# Fitting an antibody to the charged helices of FliT

A helical surface that mixes glutamates and arginines with small hydrophobic patches poses an awkward chemical problem. A binder has to cover the greasy spots while offering partners to the charged groups it shields from water. The flagellar protein FliT presented such a site to the antibody variable fragment described here.

FliT sequence: MTSNEMLSTYEALSELTSTMLAAARQGEWDEVASLEARCRDHIGNLQQSGPIALDEREQRAKIAIVRAILQNDARIRALAEPRLHELQQRLSHTRQGQRGMKAYHAHRL

Starting antibody: VH: DVQLQESGPGLVKPSQSLSLTCTVTGYSITSGYSYNWIRQFPGNKLEWMGYINSYGLTQYNPSLKSRISITRDTSKNQFFLQLNSVTTEDTATYYCAIIGFYDLYWGQGTLVTVSA VL: DIVLTQSPTIMSVSPGEKVTLTCSASSSLLSSRIYWYQQKPGSSPKVWIYSASDLASGVPARFSGSGSGTSYSLTISSMEAEDAASYFCLQASETPYTFGGGTKLELK

Predicted starting complex, target first:
């Protein structure tokens, strides 16, 4: 994996987490879980890559992209936690919604 | 070098659909960026219309809601705008653009006039 | 939607004067997703500053950008005739992406 391919993968993760946030705001938690699975594939590819040298500009880009990904993750988590509590109080059995939120929490970036 | 080129009809009648093509060279539209449509009205106001990302997933400006569709053909390295039920208020210069963190490219723009 | 407010709408500046253009956001943004565009009549917008402060290739060193949170600025240390143009800020921190209304910078 080249440095450009690594940065492009981080860009893709940022786009995926932005799409996940939009889905979470609309209450589409099965879609959030599906998109999170795609994030895991990219993270796996990054983890299996050997060391990749980044120059100073590339390092700044990586840090900026990672910060955006983490902000999206925090916003999605903030929506998930009250949603899980609300669902448990109002309805006893929405296993699909609970599984989607639990899967997201278990596989956070 | 990365280049984006808009193409399509410059004149559309009210109530019809506006259709534009963005042809991208020097860059694959399956790369991890957003592939955007932006328009600039008379008086220079800019509006982001929406994007299709490298996975083919879309996000749209809520102001355009059910009127807009963005699609792509990865084999031709093209992405497309369709805007339904146009009015004279849709008269604008339409740009396609790549918006990454540090990779930003705009097309030359194409004027679309909506007139009876 | 995040509203970007640019002031002033029009600015007339003498050659050699310092220019500061502002872009205010309705909520806090990542500075890495703040961009400035320059546009001259008859041309498409050109990215001028990305990541709030990083000059695009070919941009003269008299330009600078700064800011964080809700307040961002573009500065020209000494106005030159070629700098007369419209300047727009863009946020891409969250969708819908939004532009400021622009500042038209004129040479006095």
């Amino acid at each position: 994996m080249t440095s450009n391919e690594m940065l492009s993968t981080y860009e893709a993760l940022s786009e995926l987490t932005s799409t996940m946030l939009a889905a979470a705001r609309q209450g589409e938690w099965d879609e959030v879980a599906s998109l999170e699975a795609r994030c895991r594939d990219h993270i796996g590819n990054l983890q299996q890559s050997g060391p990749i040298a980044l120059d100073e500009r590339e390092q700044r880009a990586k840090i900026a992209i990672v910060r955006a990904i983490l902000q999206n993750d925090a916003r999605i988590r903030a929506l998930a936690e009250p949603r899980l509590h609300e669902l448990q109080q109002r309805l006893s059995h929405t296993r699909q919604g609970q599984r989607g939120m639990k899967a997201y929490h278990a596989h956070r970036l | 070098d990365v280049q984006l080129q808009e193409s399509g009809p410059g004149l559309v009648k009210p109530s019809q659909s506006l259709s534009l093509t963005c042809t991208v060279t020097g860059y694959s539209i399956t790369s991890g960026y957003s592939y955007n449509w932006i328009r600039q009205f008379p008086g220079n106001k800019l509006e982001w219309m929406g994007y299709i990302n490298s996975y083919g997933l879309t996000q749209y400006n809520p102001s355009l809601k059910s009127r807009i569709s963005i699609t792509r053909d990865t084999s031709k390295n093209q992405f497309f705008l369709q805007l339904n039920s146009v009015t004279t208020e849709d008269t604008a210069t339409y740009y396609c653009a790549i918006i990454g963190f540090y990779d930003l490219y705009w097309g030359q723009g194409t004027l679309v006039t909506v007139s009876a | 939607d995040i509203v970007l407010t640019q002031s002033p709408t029009i600015m007339s500046v003498s050659p050699g004067e310092k220019v500061t253009l502002t872009c205010s956001a309705s909520s806090s943004l990542l500075s890495s997703r703040i961009y400035w565009y320059q546009q001259k009549p008859g041309s498409s917008p050109k990215v001028w500053i990305y990541s709030a402060s990083d000059l695009a290739s070919g941009v003269p060193a008299r330009f600078s950008g700064s800011g964080s949170g809700t307040s961002y600025s573009l500065t020209i240390s000494s106005m030159e005739a070629e700098d007369a143009a419209s300047y727009f800020c863009l946020q891409a921190s969250e969708t819908p992406y939004t532009f400021g209304g622009g500042t038209k910078l004129e040479l006095k």

All structures, and every gain, loss or lack of change, were estimated by computation rather than measured. Antibody residues carry H: for the heavy chain or L: for the light chain and are numbered sequentially along each; residues without a prefix belong to FliT. Each mutant was built on the best design up to that point, the current lead.

## Aspartate in place of H:Tyr55

In the starting design, H:Tyr55 in CDR-H2 lay against Ala12, Leu16 and His42 and hydrogen-bonded to the histidine. Aspartate here was predicted to stabilize the complex greatly, and this mutant became the current lead.

The aspartate kept the Leu16 contact and the His42 bond, and added a backbone hydrogen bond with Arg38. A compact acid probably suited this basic corner better than a bulky ring, even though H:Asp103 ended up near the like-charged Glu11.

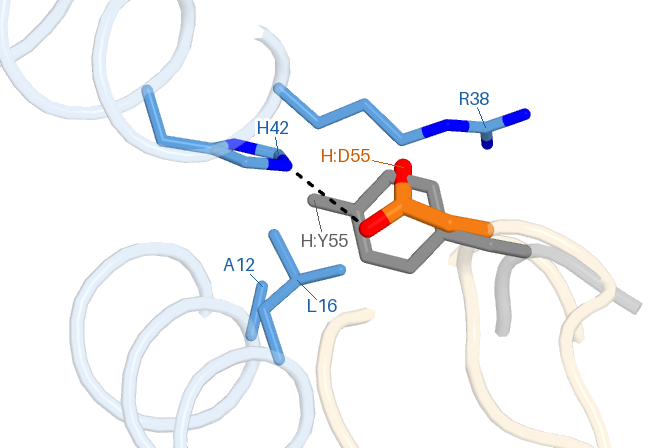
Aspartate (orange) in place of H:Tyr55 (gray), with FliT's Ala12, Leu16, Arg38 and His42 in blue. These views use one predicted model apiece and draw its polar contacts as dashes; some don't hold up in repeat predictions, and the text doesn't count them.

## Valine in place of H:Ile99

H:Ile99 in CDR-H3 only grazed Glu15. Shortening it to valine made predicted binding much weaker, and the swap was dropped.

Valine made no lasting contact. Nearby H:Phe101 lost its backbone hydrogen bond with Glu11 and shifted from Ala68 to Ala61, although L:Arg33 gained a salt bridge to Glu11. The isoleucine may have braced the loop that positioned the phenylalanine.

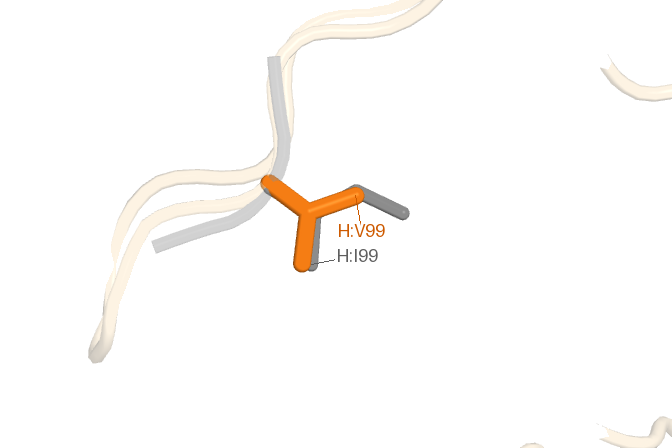
Valine in place of H:Ile99, with the earlier antibody laid onto the new pose and no FliT residue near enough to draw.

## Arginine in place of H:Asn53, histidine in place of H:Leu57

Within CDR-H2, H:Asn53 rested on Glu15 and H:Leu57 on Arg38. Replacing them with arginine and histidine, respectively, was predicted to be severely damaging, so the current lead stood.

The mutant could not be placed reliably on FliT, leaving no new contacts to interpret. Crowding by the long arginine was one possibility, but neither swap could be blamed individually.

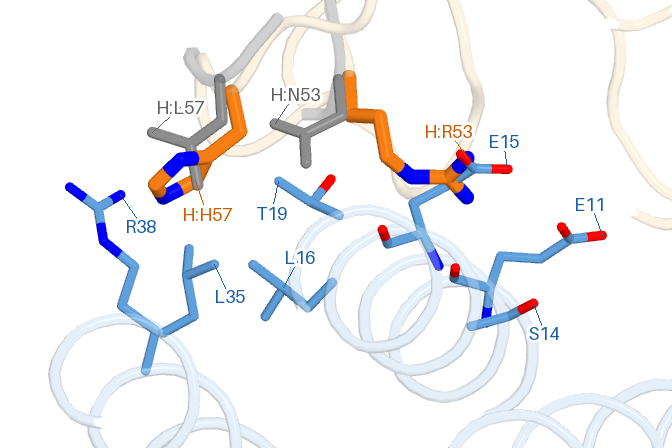
Arginine in place of H:Asn53 and histidine in place of H:Leu57, laid onto the earlier pose beside Glu11, Glu15, Leu35 and Arg38.

## Aspartate in place of L:Ser93

L:Ser93 in CDR-L3 had no persistent contact with FliT. An aspartate there was predicted to be advantageous and was carried forward.

The new side chain also lacked a steady partner, so direct contacts did not explain the gain. Elsewhere, H:Ser34 and H:Ser54 formed backbone hydrogen bonds with Glu15 as H:Tyr51 released it, and H:Phe101 traded packing against Glu11 and Ala68 for Ala61. Longer-range attraction to FliT's arginines may have contributed.

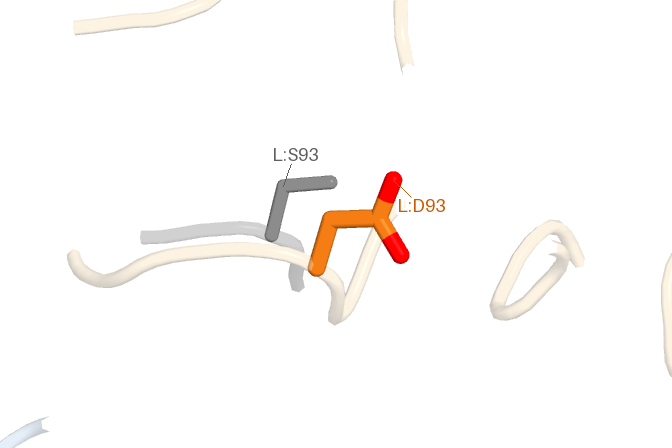
Aspartate in place of L:Ser93, with no FliT residue close enough to appear.

## Histidine in place of H:Tyr33, threonine in place of H:Tyr102

H:Tyr33 in CDR-H1 leaned on Glu11, while H:Tyr102 in CDR-H3 covered Arg57 and Ala61 and hydrogen-bonded to Arg60. Exchanging them for histidine and threonine was predicted to destabilize the complex, and neither was kept.

Histidine added hydrogen bonds with Glu11 and Glu15, but threonine scarcely reached Arg57 and Ala61, and the L:Arg33 salt bridge to Glu11 disappeared. Losing the CDR-H3 ring plausibly outweighed the new bonds, though the swaps were not separated.

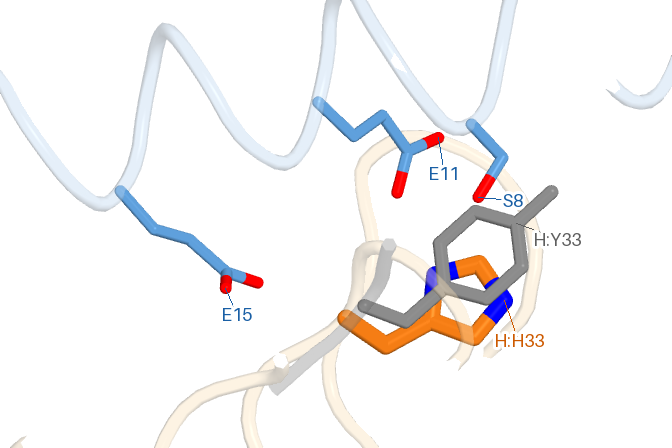
Histidine in place of H:Tyr33, near Ser8, Glu11 and Glu15.

## Glutamate in place of H:Asp55, serine in place of L:Leu30

H:Asp55 engaged Leu16, Arg38 and His42, and L:Leu30 in CDR-L1 lay along Arg67 and Gln71. With glutamate and serine in their places, predicted binding was far weaker, and the mutant was set aside.

Glutamate retained the His42 bond and formed a salt bridge to Arg38, but lost the backbone hydrogen bond there. Serine merely brushed Gln71. The cost could have come from the longer acid, the missing leucine packing, or both.

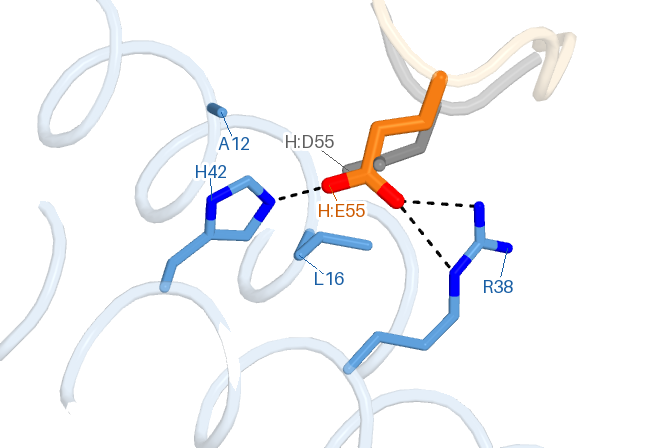
Glutamate in place of H:Asp55, among Ala12, Leu16, Arg38 and His42.

## Glutamine in place of H:Asp55, isoleucine in place of L:Leu30

Here the aspartate bonded to Arg38 and His42 became glutamine, and the leucine against Arg67 and Gln71 became isoleucine. The pair was predicted to be damaging and was not adopted.

Glutamine touched Leu16 and hydrogen-bonded to Arg38 but no longer to His42, while isoleucine held only Gln71. Exact shape may have mattered at either position, as may the lost negative charge.

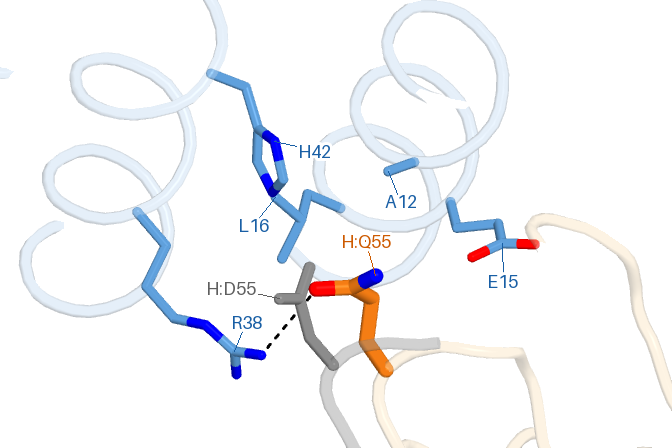
Glutamine in place of H:Asp55, with Glu15, Leu16, Arg38 and His42.

## Alanine in place of H:Ser34, isoleucine in place of L:Ser32

H:Ser34 in CDR-H1 made a backbone hydrogen bond with Glu15, and L:Ser32 in CDR-L1 skimmed Ala64. Swapping in alanine and isoleucine, respectively, weakened predicted binding, leaving the current lead unchanged.

Alanine preserved the backbone bond, but H:Ser54 lost its own with Glu15, and isoleucine made only glancing contact with Arg67. The mutant seemed to give up polar groups without gaining useful packing.

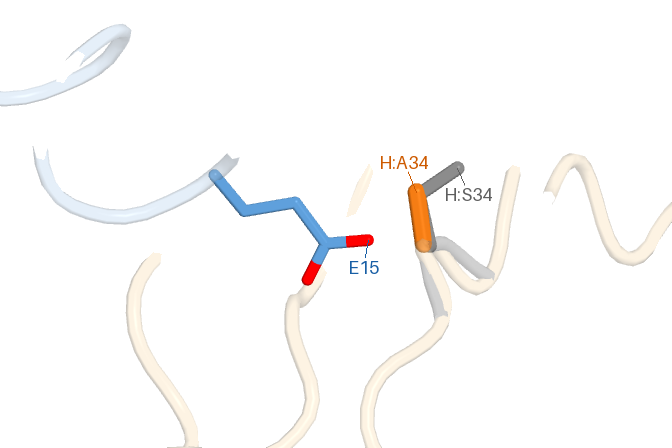
Alanine in place of H:Ser34, next to Glu15.

## Isoleucine in place of H:Gly32

H:Gly32 in CDR-H1 sat close enough to FliT to make backbone hydrogen bonds with Ser8 and Ala12. Isoleucine was predicted to destabilize the complex sharply and was discarded.

It pressed against Ser8 and Glu11, but the glycine's bonds were gone. So were those from H:Asp55 to Arg38 and His42, and from H:Gln59 to Ser18. The added bulk probably nudged the heavy chain out of position.

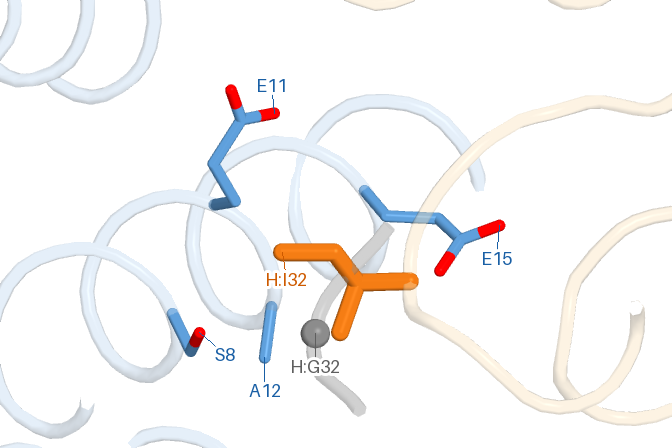
Isoleucine in place of H:Gly32, facing Ser8, Glu11, Ala12 and Glu15.

## Lysine in place of L:Arg33

L:Arg33 in CDR-L1 formed a salt bridge with Glu11. Lysine, which carries the same charge, was predicted to be highly damaging, so arginine stayed.

The lysine missed Glu11 and only grazed Ser14 and Glu15, while H:Ser54 lost its backbone bond with Glu15. Charge alone was apparently insufficient: arginine's longer reach and broad guanidinium group likely made the bridge possible.

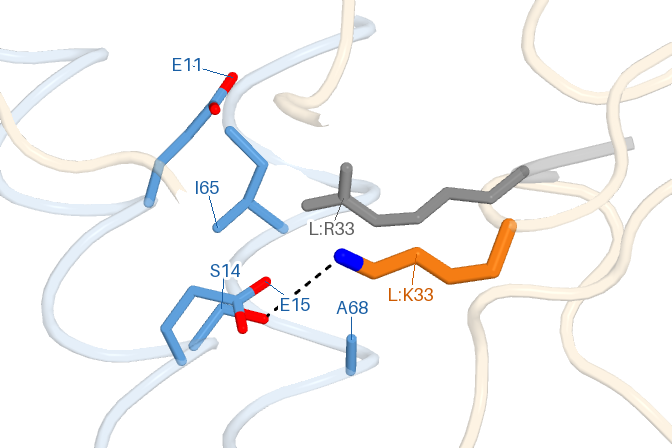
Lysine in place of L:Arg33, with Glu11, Ser14, Glu15, Ile65 and Ala68.

## Alanine in place of L:Asp54

From CDR-L2, L:Asp54 made a salt bridge to Arg60. Predicted binding was weaker with alanine, and the aspartate was retained.

Alanine had no lasting contact with FliT, and the backbone bonds from H:Ser34 and H:Ser54 to Glu15 also lapsed, although H:Tyr51 regained that glutamate. Removal of the charge pair was the simplest explanation.

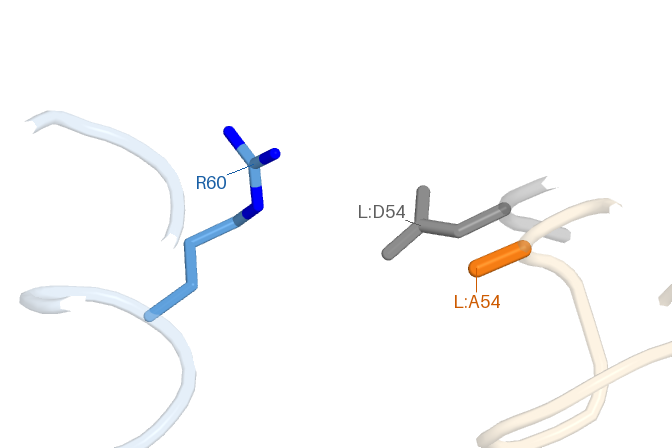
Alanine in place of L:Asp54, opposite Arg60.

## Glycine in place of H:Tyr33, serine in place of H:Asn53

H:Tyr33 rested against Glu11, and H:Asn53 against Glu15. Reducing them to glycine and serine was predicted to stabilize the complex, and this mutant became the current lead.

Glycine made a backbone hydrogen bond with Glu15, and serine maintained the packing there. H:Leu57 reached Leu35, and H:Phe101 moved from Ala61 back onto Glu11 and Ala68, while H:Gly32 released Ala12 and H:Tyr102 left Arg57. Smaller residues may have let the loops settle around Glu15, but the credit belonged to the pair.

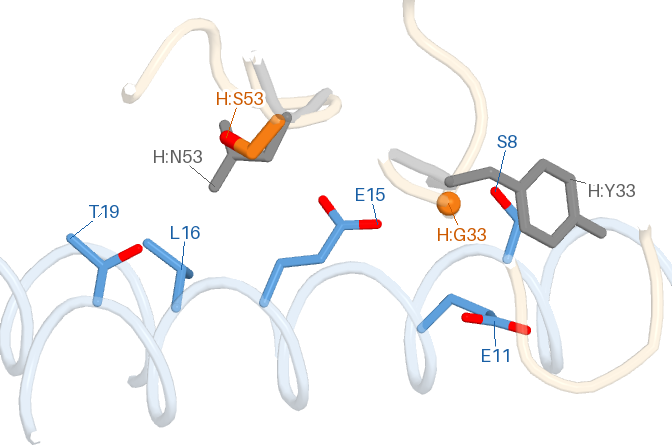
Glycine in place of H:Tyr33 and serine in place of H:Asn53, alongside Ser8, Glu11, Glu15, Leu16 and Thr19.

## Tryptophan in place of H:Phe101

H:Phe101 in CDR-H3 nestled among Glu11, Ala64, Ile65 and Ala68, with a backbone hydrogen bond to Glu11. Tryptophan was predicted to be damaging and was not carried forward.

The larger ring kept those contacts and added a hydrogen bond to Ser14. However, L:Leu30 came away from Arg67 and Ala68, and L:Asp93 lost a hydrogen bond it had by then formed with Gln71. Accommodating the indole may have displaced the light chain.

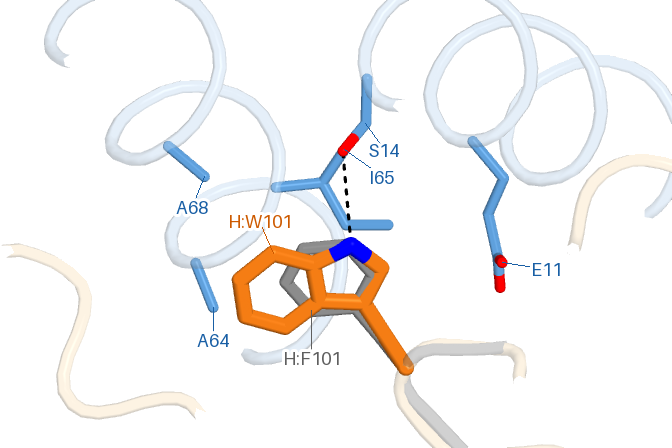
Tryptophan in place of H:Phe101, surrounded by Glu11, Ser14, Ala64, Ile65 and Ala68.

## Tyrosine in place of H:Gly32

In the current lead, H:Gly32 still had its backbone hydrogen bond with Ser8. Tyrosine left predicted binding much weaker, and glycine remained.

The ring lay on Ser8 and Glu11 without that bond. H:Phe101 also lost its backbone bond with Glu11, and H:Asp55 its contact with Leu16. As with isoleucine, there appeared to be too little room for a bulky side chain.

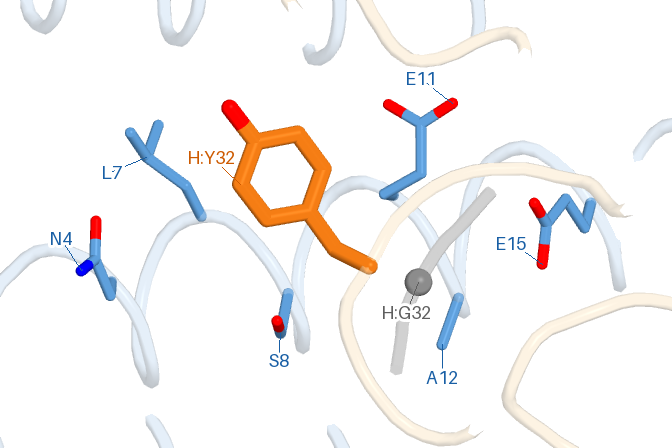
Tyrosine in place of H:Gly32, beside Asn4, Leu7, Ser8, Glu11, Ala12 and Glu15.

## Phenylalanine in place of H:Tyr51

H:Tyr51 in CDR-H2 now made only faint contact with Glu15, Ser18 and Thr19. Phenylalanine, which lacks the hydroxyl, was predicted to be tolerated but offered no clear gain, so the current lead stood.

The new ring had no steady partner. H:Gln59 picked up Thr19, while H:Asp55 slipped off Leu16. The hydroxyl probably contributed little in this setting.

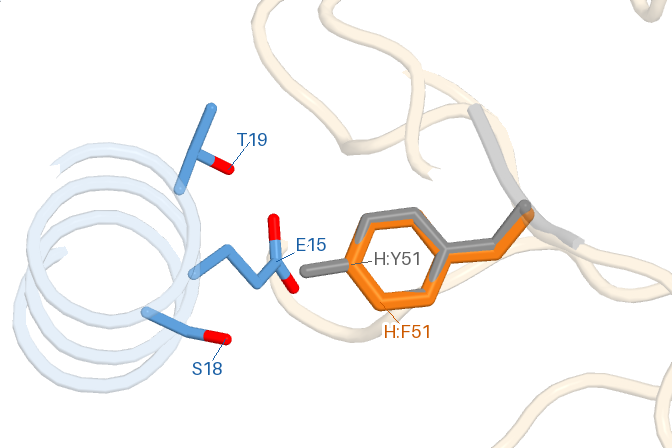
Phenylalanine in place of H:Tyr51, near Glu15, Ser18 and Thr19.

## Leucine in place of H:Tyr51

Leucine removed the aromatic ring from the same tyrosine at the fringe of Glu15, Ser18 and Thr19. Predicted binding was essentially unchanged, and the swap was not adopted.

Leucine likewise made no persistent contact, though H:Phe101 gained one with Ser14. Together with the phenylalanine mutant, this suggested that neither hydroxyl nor ring was essential.

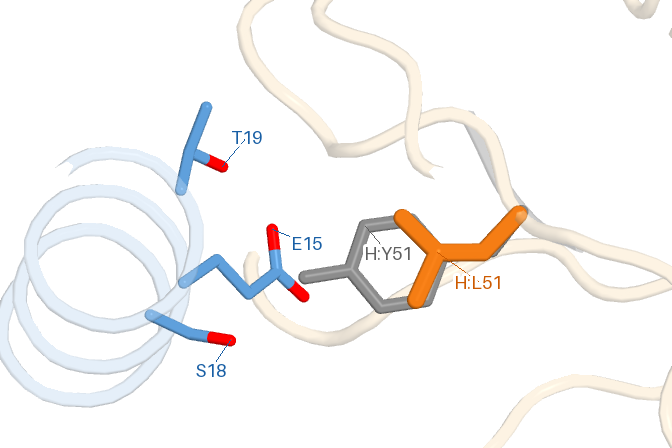
Leucine in place of H:Tyr51, shown with Glu15, Ser18 and Thr19.

## Tyrosine in place of H:Leu57

H:Leu57 in CDR-H2 made a hydrophobic contact with Leu35. Tyrosine was predicted to be tolerated, with no clear benefit, and leucine was kept.

The tyrosine spread across Leu16, Thr19 and Leu35 and hydrogen-bonded to Arg38. H:Asp55 exchanged its backbone bond with Arg38 for packing and a salt bridge. The richer contacts did not explain the neutral result, though the cost of stripping water from polar groups may have offset them.

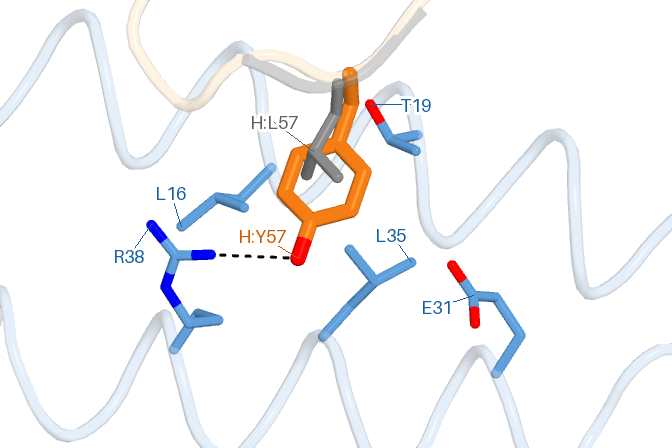
Tyrosine in place of H:Leu57, among Leu16, Thr19, Glu31, Leu35 and Arg38.

## The resulting antibody

The best design carried glycine in place of H:Tyr33, serine in place of H:Asn53, aspartate in place of H:Tyr55 and aspartate in place of L:Ser93. Its predicted binding was far stronger than that of the starting antibody, and its interface was modelled with confidence.

Final antibody: VH: DVQLQESGPGLVKPSQSLSLTCTVTGYSITSGGSYNWIRQFPGNKLEWMGYISSDGLTQYNPSLKSRISITRDTSKNQFFLQLNSVTTEDTATYYCAIIGFYDLYWGQGTLVTVSA VL: DIVLTQSPTIMSVSPGEKVTLTCSASSSLLSSRIYWYQQKPGSSPKVWIYSASDLASGVPARFSGSGSGTSYSLTISSMEAEDAASYFCLQADETPYTFGGGTKLELK

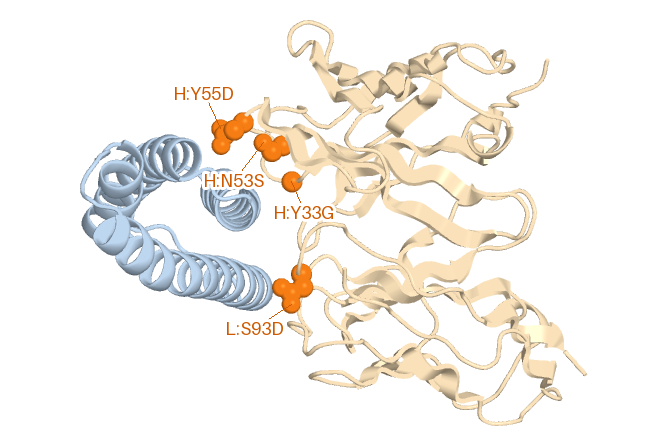
The whole final complex, with FliT pale blue, the antibody pale orange and side chains that differ from the start as orange spheres.

## What FliT asked of a binder

The predictions favored small residues along the helix bearing Ser8, Glu11 and Glu15, where backbone hydrogen bonds were prominent. That meant keeping H:Gly32 and adopting H:Gly33 and H:Ser53 as a pair. The largest predicted gain came from a short acid, H:Asp55, beside Arg38 and His42.

At the patch formed by Ala64, Ile65 and Ala68, the models preferred the moderately sized ring of H:Phe101, apparently supported by H:Ile99, with L:Leu30 alongside. Light-chain charges were favored too: L:Asp93 ended up bonded to Gln71, next to the untested L:Glu94, which bridged Arg25 and Arg75. L:Arg33 and L:Asp54 were worth keeping when tested, although their salt bridges were not among the final contacts. H:Tyr51 and H:Leu57 accepted the hydrophobic or aromatic alternatives tried.

The predictions argued against adding bulk at H:Gly32, enlarging H:Phe101, or assuming that conservative swaps at H:Ile99 and L:Arg33 were safe. Extra contacts at the swapped residue often came with losses elsewhere, and the favored side chains seemed to be those that let both antibody chains stay seated.